The target is (S)-ureidoglycine aminohydrolase cupin domain-containing protein.

Target sequence: MKISIHKPSEKEIDNKGIRSWPIWTCEASEFDWEYDQLESCLLLDGEVEVISDNELVKFGVGDFVVFPKGLKCRWKVIRPVRKHYSFG

Starting minibinder sequence: SRAPRRRLEAMEAEIAPLIEELRRLSRELEADPNDPELFEQFVAVHEETRAGIEAYAAYLEEIGEPRNAPLSEMEHILHQYGPIMAKIRERMNQ

Folding the sequences together gives this model.
């Protein structure tokens, strides 16, 4: 299972309707997480490190991140997060 | 003060098993996606979980505390099951 990260174009954002997805916010913190559903998200603010299996990823403002279904990981929110997200 | 923290921890402890039940039921629904008894159980636990999380958020507001990481985590977990809820509601309306 692998986390994917890229910076989307405006065309991709519009085509996927990302700006209409709900907003999630989270203060600086650290927690374990298990994905029962795939999550796609676009970070509007924040700085995050995620550790899963033997993978460490870092992402922040402007990154589009996809977390696969079944992923077990640990989130470290370094700077408070604001993101659009969609499950499924 | 220790009293607000104890209450928040007690509410978290009440919500945690509901979240684990949602996780279990979601996996059962994947294996048997058309069982109406599973639909009813999932909807009931989902609504109870939502009510608990809303009460937690309301208590934070009542005591003048900002939204915290546990609340953000619980809300995010609940929203993870939104697509399942939508699918169940569709089938129950047919």
């Amino acid at each position: 299972m692998k986390i994917s990260i890229h910076k989307p174009s405006e065309k991709e954002i519009d085509n996927k309707g990302i700006r209409s997805w709900p907003i999630w916010t989270c203060e600086a913190s650290e927690f374990d997480w298990e994905y029962d559903q795939l999550e796609s998200c676009l970070l509007l603010d924040g700085e995050v490190e995620v550790i899963s299996d033997n993978e460490l990823v870092k992402f922040g403002v402007g990154d589009f991140v996809v977390f696969p279904k079944g992923l077990k990981c640990r989130w470290k929110v370094i700077r408070p997060v604001r993101k659009h997200y969609s499950f499924g | 003060s220790r009293a607000p923290r104890r209450r928040l921890e007690a509410m978290e402890a009440e919500i945690a098993p509901l979240i684990e039940e949602l996780r279990r039921l979601s996996r059962e629904l994947e294996a048997d996606p058309n069982d109406p008894e599973l639909f009813e159980q999932f909807v009931a636990v989902h609504e109870e979980t939502r009510a608990g999380i809303e009460a937690y958020a309301a208590y934070l507001e009542e005591i003048g505390e900002p939204r915290n990481a546990p609340l953000s985590e619980m809300e995010h977990i609940l929203h993870q099951y939104g697509p399942i809820m939508a699918k169940i509601r569709e089938r129950m309306n047919q």

All structures and binding effects described here are computed predictions rather than measurements.

## Trial 1: His79Ala

Problem: In the binder's third helix, His79 rests against target Tyr85 and hydrogen-bonds to it. What does His79Ala do?

Solution: It is predicted to improve binding greatly and is carried forward. Ala79 still touches target Tyr85 without the hydrogen bond, suggesting that a small side chain fits better beside this ring.

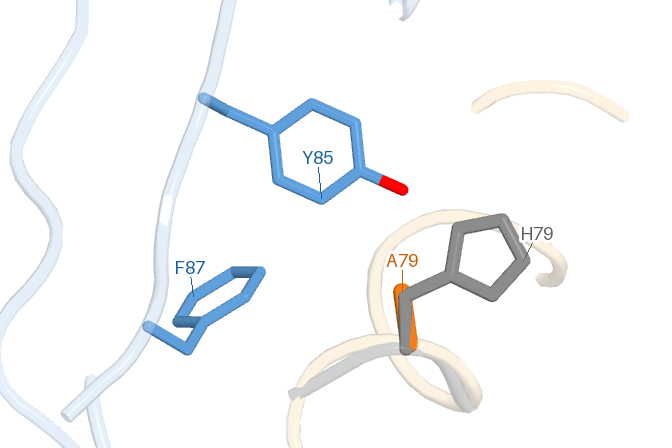
His79Ala, with the old side chain gray, the new one orange, and target Tyr85 and Phe87 blue. Each close-up shows one of several predicted models, with close polar atoms joined by dashes; some don't hold up in repeat predictions, and the text doesn't count them.

## Trial 2: His76Lys

Problem: Binder His76, in helix 3, nestles among target Trp24, Trp33 and Phe87 and hydrogen-bonds to Glu39. How does His76Lys fare?

Solution: The calculation strongly disfavors it, so histidine stays. No reliable bound arrangement emerges. Burying a charge among aromatic rings may cost more than pairing with target Glu39 could repay.

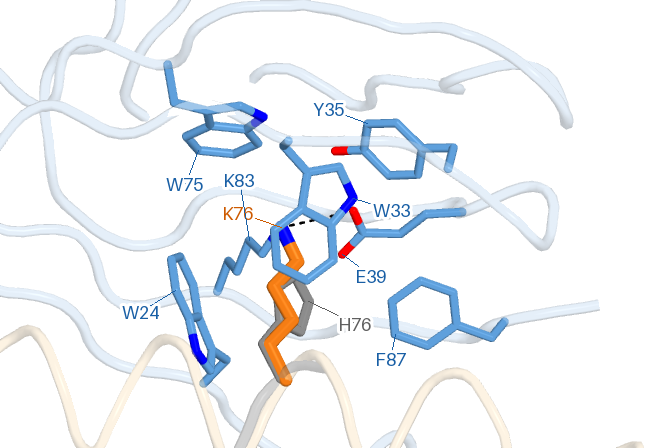
His76Lys near target Trp24, Trp33, Glu39 and Phe87.

## Trial 3: Leu18Gln

Problem: Binder Leu18, in helix 1, has no consistent contact with the target. Does Leu18Gln matter?

Solution: The replacement is predicted to be neutral and is not kept. Glutamine makes no lasting contact either, which probably explains the result.

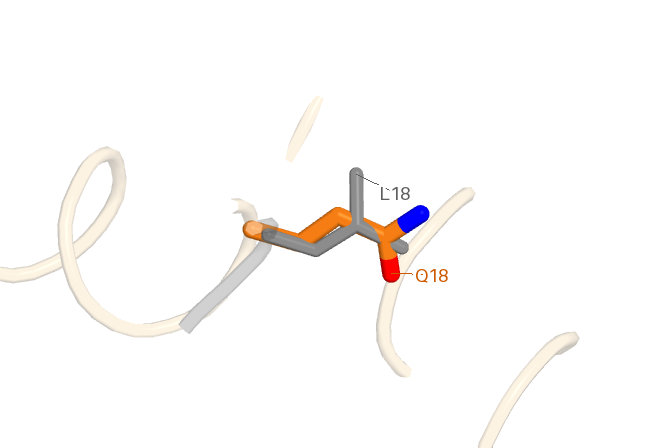
Leu18Gln, with no target residue close enough to show.

## Trial 4: Ala69Met

Problem: Binder Ala69, in helix 3, grazes target Cys26 and Ser29. What follows from Ala69Met?

Solution: It is predicted to impair binding severely and is dropped. Met69 lies against target Glu27, Ser29 and Phe31, with a backbone hydrogen bond to Glu27. However, binder Glu73 loses its packing with target Phe31, as does binder Gln80 with target Asp36. The added bulk may displace the helix.

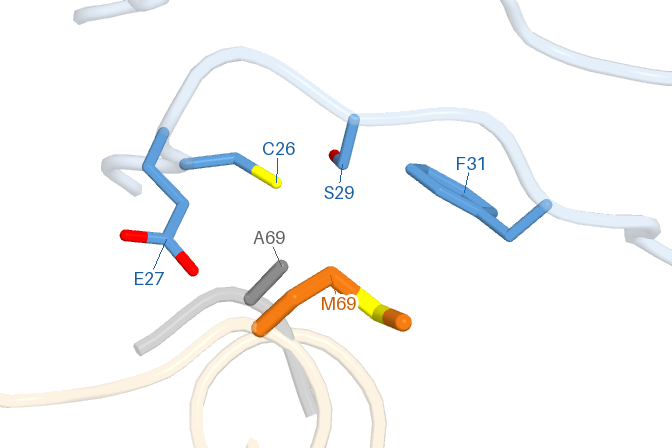
Ala69Met beside target Cys26, Glu27, Ser29 and Phe31.

## Trial 5: Glu30Gln

Problem: Binder Glu30, in helix 1, forms a salt bridge with target Lys69. What happens when Glu30Gln removes its charge?

Solution: Predicted binding is about the same, and glutamate stays. Gln30 only brushes target Gln37 and Lys69, while binder Pro83 gains contact with target Phe87. The salt bridge appears dispensable.

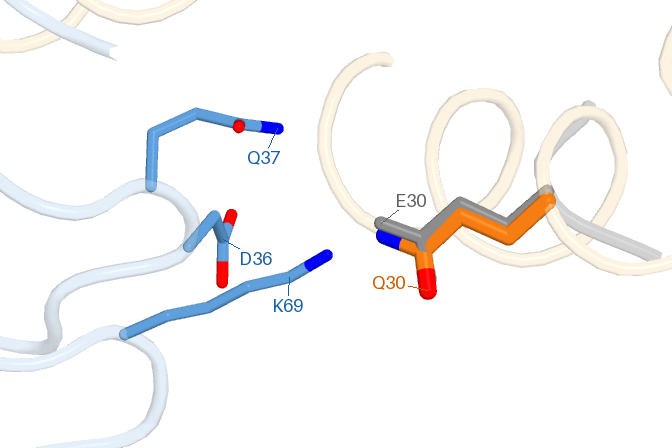
Glu30Gln near target Asp36, Gln37 and Lys69.

## Trial 6: Gln80His

Problem: Binder Gln80, in helix 3, hydrogen-bonds to the backbone of target loop residues Asp36 and Gln37, and lies against both and Phe87. What is the effect of Gln80His?

Solution: It is predicted to be deleterious and is set aside. His80 retains these interactions, and binder Ile84 now meets target Gln37, so the contacts do not explain the decline.

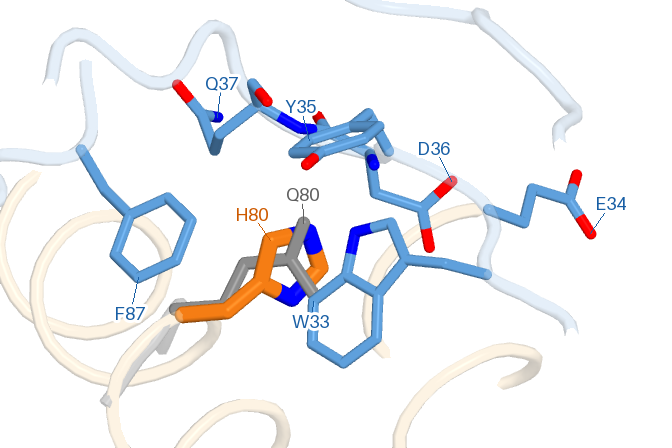
Gln80His beside target Asp36, Gln37 and Phe87.

## Trial 7: His76Arg

Problem: Binder His76 reaches target Glu39 within the aromatic pocket of Trp24, Trp33 and Phe87. How does His76Arg compare?

Solution: Predicted binding is greatly impaired, and the running best stands. The binder cannot be placed with confidence. As with lysine, a long, positive side chain probably suits this pocket poorly, especially near target Lys83.

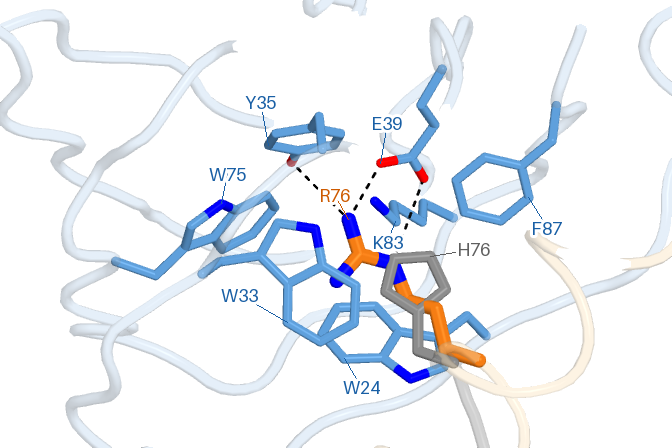
His76Arg among target Trp24, Trp33, Glu39, Lys83 and Phe87.

## Trial 8: His76Asn

Problem: What if His76Asn puts a small, uncharged amide where the binder's histidine meets those same rings and target Glu39?

Solution: This is heavily disfavored by the calculation and is discarded. There is no dependable model of the complex, but asparagine may be too small and polar to fill the pocket.

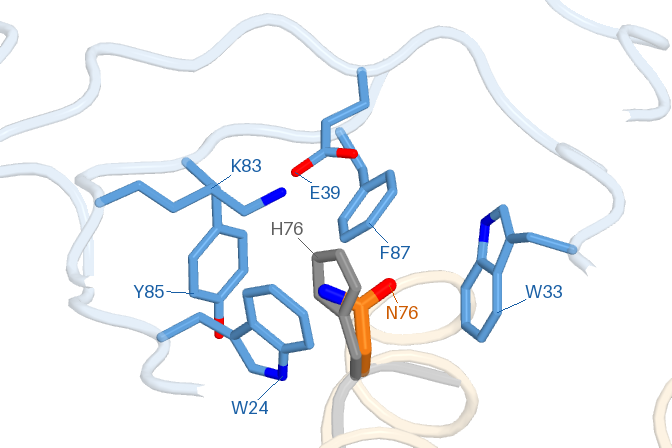
His76Asn near target Trp24, Trp33, Glu39 and Phe87.

## Trial 9: Arg27His

Problem: From helix 1, binder Arg27 forms salt bridges with target Glu34 and Asp36. What does Arg27His change?

Solution: The predicted effect is neutral, and arginine remains. His27 merely skims target Asp36, while binder Pro83 picks up contact with target Phe87. These salt bridges do not seem essential.

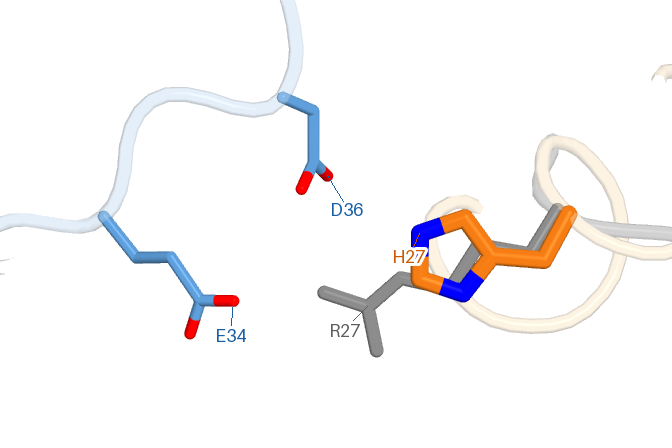
Arg27His beside target Glu34 and Asp36.

## Trial 10: Gln80Asn

Problem: Binder Gln80 touches target Phe87 and bonds to the target backbone at Asp36 and Gln37. How does the shorter amide of Gln80Asn perform?

Solution: It is predicted to be highly deleterious, so glutamine is retained. No trustworthy binding geometry results. With one methylene fewer, the amide may fall short of the target backbone.

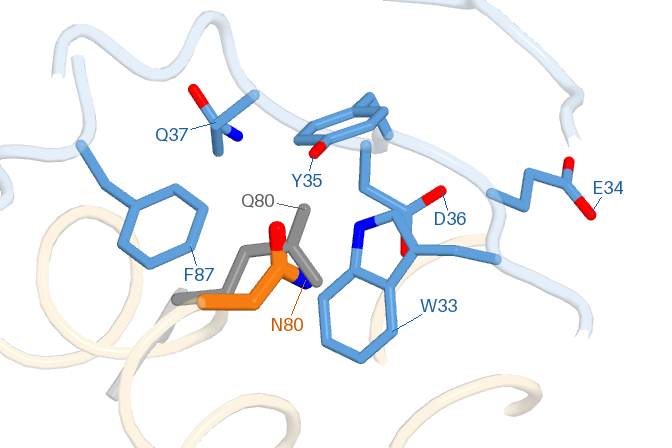
Gln80Asn near target Asp36, Gln37 and Phe87.

## Trial 11: Arg23Asn

Problem: Binder Arg23, in helix 1, hydrogen-bonds to the backbone of target Glu34 and forms a salt bridge with Asp36. What comes of Arg23Asn?

Solution: The calculation disfavors it by a wide margin, and arginine stays. Asn23 hardly reaches target Asp36, and binder Tyr81 loses its hydrogen bond to that residue, although binder Pro83 gains contact with target Phe87. Arginine's length and charge likely organize this polar cluster.

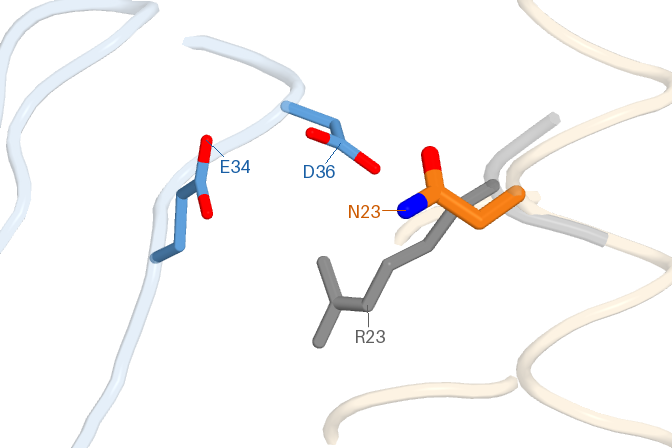
Arg23Asn beside target Glu34 and Asp36.

## Trial 12: Arg27Tyr

Problem: Binder Arg27 pairs with the acidic target residues Glu34 and Asp36. How does Arg27Tyr fare?

Solution: It is predicted to impair binding and is not adopted. Tyr27 makes only glancing contact with both, while binder Pro83 meets target Phe87. Since histidine gives up the same salt bridges without penalty, tyrosine's larger ring may be what suits this acidic patch poorly.

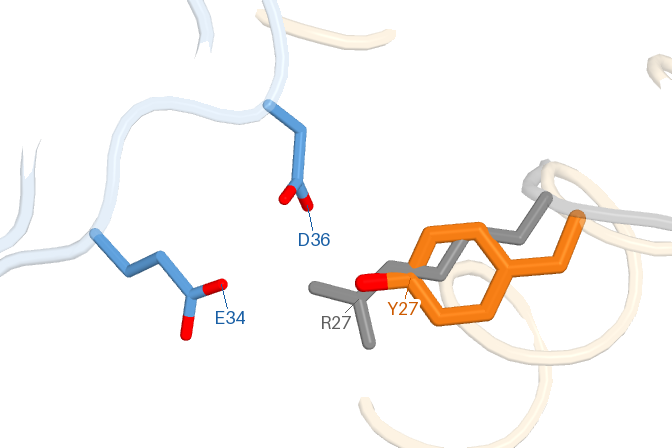
Arg27Tyr near target Glu34 and Asp36.

## Trial 13: Ile77Ala

Problem: Binder Ile77, in helix 3, leans on target Trp33. What does Ile77Ala do?

Solution: The replacement is predicted to be beneficial and joins His79Ala in the running best. Ala77 still contacts target Trp33, and binder Pro83 now rests on target Phe87. A smaller side chain may let the helix settle more comfortably against the target's strands.

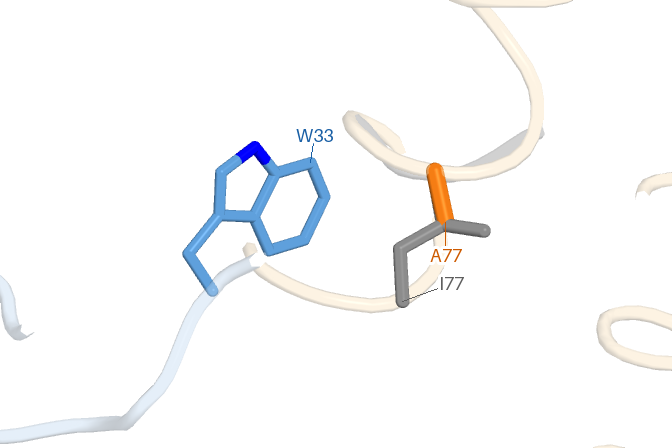
Ile77Ala beside target Trp33.

## Trial 14: Gln80His with Ala77

Problem: In the new running best, binder Gln80 bonds to the backbone of target Asp36 and Gln37 and lies against Asp36 and Phe87. How does Gln80His behave here?

Solution: It is again disfavored by the calculation and left out. His80 keeps the backbone bonds and adds packing with target Trp33 and Gln37. Binder Ile84 also reaches target Gln37, but binder Ser26 loses a hydrogen bond to target Asp36. A rigid ring perhaps fits this loop less well than flexible glutamine.

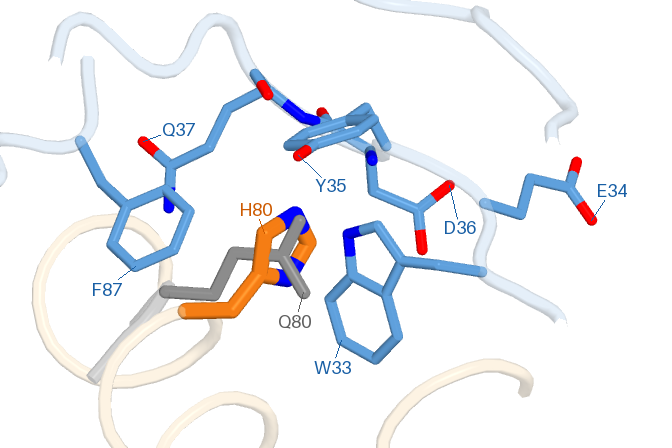
Gln80His among target Trp33, Asp36, Gln37 and Phe87.

## Trial 15: His76Met

Problem: Binder His76 now hydrogen-bonds to target Glu39 and Lys83 while touching Trp24, Trp33 and Phe87. What results from His76Met?

Solution: It is predicted to be neutral, and histidine is kept. Met76 contacts the same rings plus target Tyr85, without the hydrogen bonds. Target Asp36 loses its bond to binder Ser26 and its packing with binder Gln80. Filling the pocket with a nonpolar side chain apparently offsets these losses.

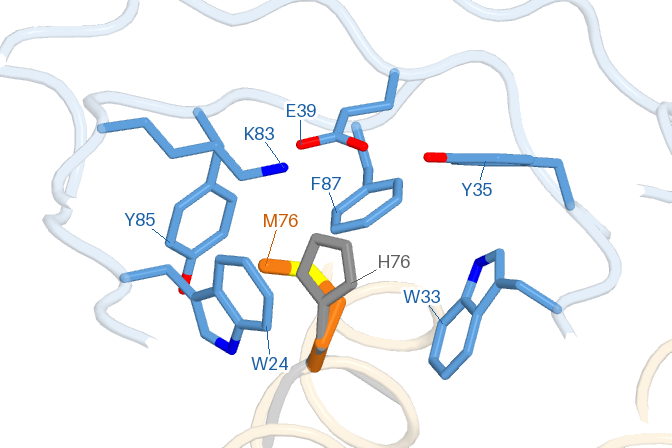
His76Met among target Trp24, Trp33, Glu39, Lys83, Tyr85 and Phe87.

## Trial 16: Glu73Ile

Problem: Binder Glu73, in helix 3, sits against target Phe31. What is the effect of Glu73Ile?

Solution: The calculation favors it, and it enters the running best. Ile73 keeps that contact, while binder His76 gains packing with target Glu39 and Tyr85. A hydrocarbon side chain is probably a better neighbor for the phenyl ring than a carboxylate.

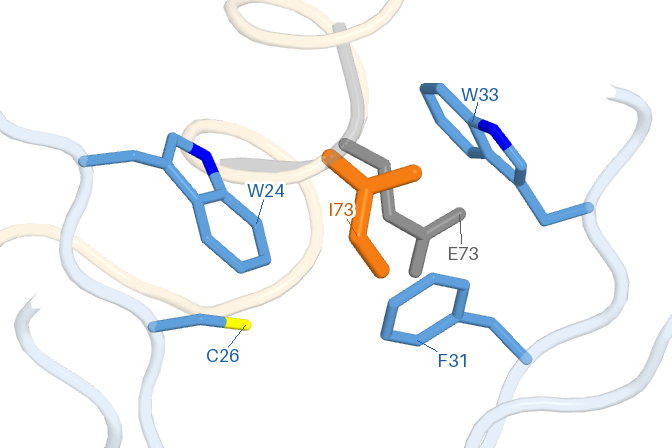
Glu73Ile near target Trp24, Cys26, Phe31 and Trp33.

## Trial 17: Arg67Pro

Problem: Arg67, in a binder loop, lightly touches target Glu27. Does Arg67Pro make a difference?

Solution: Predicted binding is essentially unchanged, so arginine remains. Pro67 has the same faint contact, suggesting that this position contributes little.

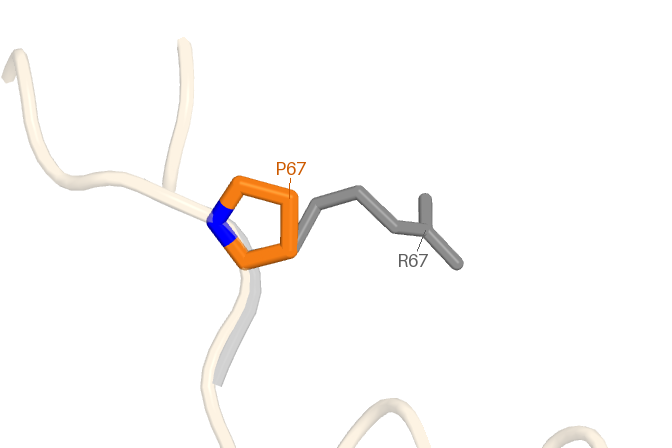
Arg67Pro, with no target residue near enough to draw.

## Trial 18: Arg24Val

Problem: Binder Arg24, in helix 1, has no stable partner on the target. What does Arg24Val do?

Solution: It is predicted to be neutral and is not carried forward. Valine finds no partner either, consistent with a position outside the interface.

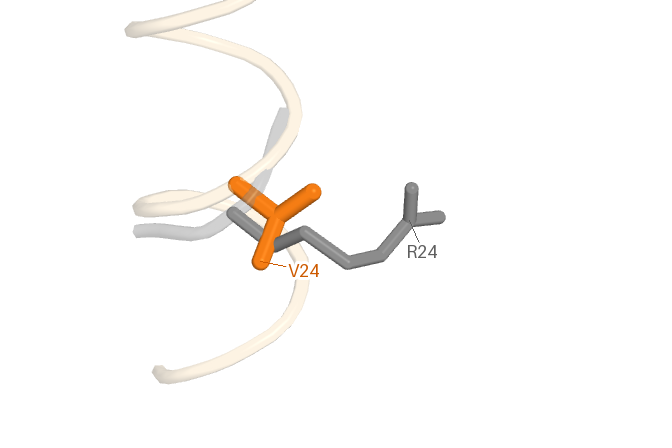
Arg24Val, with no target residue close enough to appear.

## What the target wants

The best design combines His79Ala, Ile77Ala and Glu73Ile, and is predicted to bind far better than the starting sequence.

Final sequence: SRAPRRRLEAMEAEIAPLIEELRRLSRELEADPNDPELFEQFVAVHEETRAGIEAYAAYLEEIGEPRNAPLSIMEHALAQYGPIMAKIRERMNQ

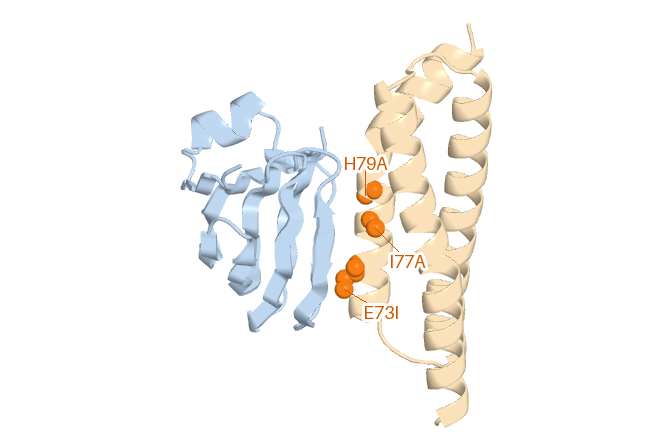
The final complex, with the target pale blue, the binder pale orange, and side chains that differ from the start as orange spheres.

The predictions favor a binder helix fitted closely against the target's aromatic strands. Binder position 76 fills the pocket of target Trp24, Trp33, Tyr85 and Phe87. Histidine or methionine suits it, whereas lysine, arginine and asparagine are strongly disfavored. Around it, the calculation prefers isoleucine at binder position 73 against target Phe31, and alanine at binder positions 69, 77 and 79, where the larger residues tried fare worse.

Around target Glu34, Asp36 and Gln37, the predictions favor long polar side chains: binder Gln80 to reach the backbone, and binder Arg23 to engage both backbone and acidic groups. They argue against asparagine at either position, histidine at 80 and tyrosine at 27. The salt bridges of binder Arg27 or Glu30 appear to matter less, since either residue can be exchanged with little predicted cost.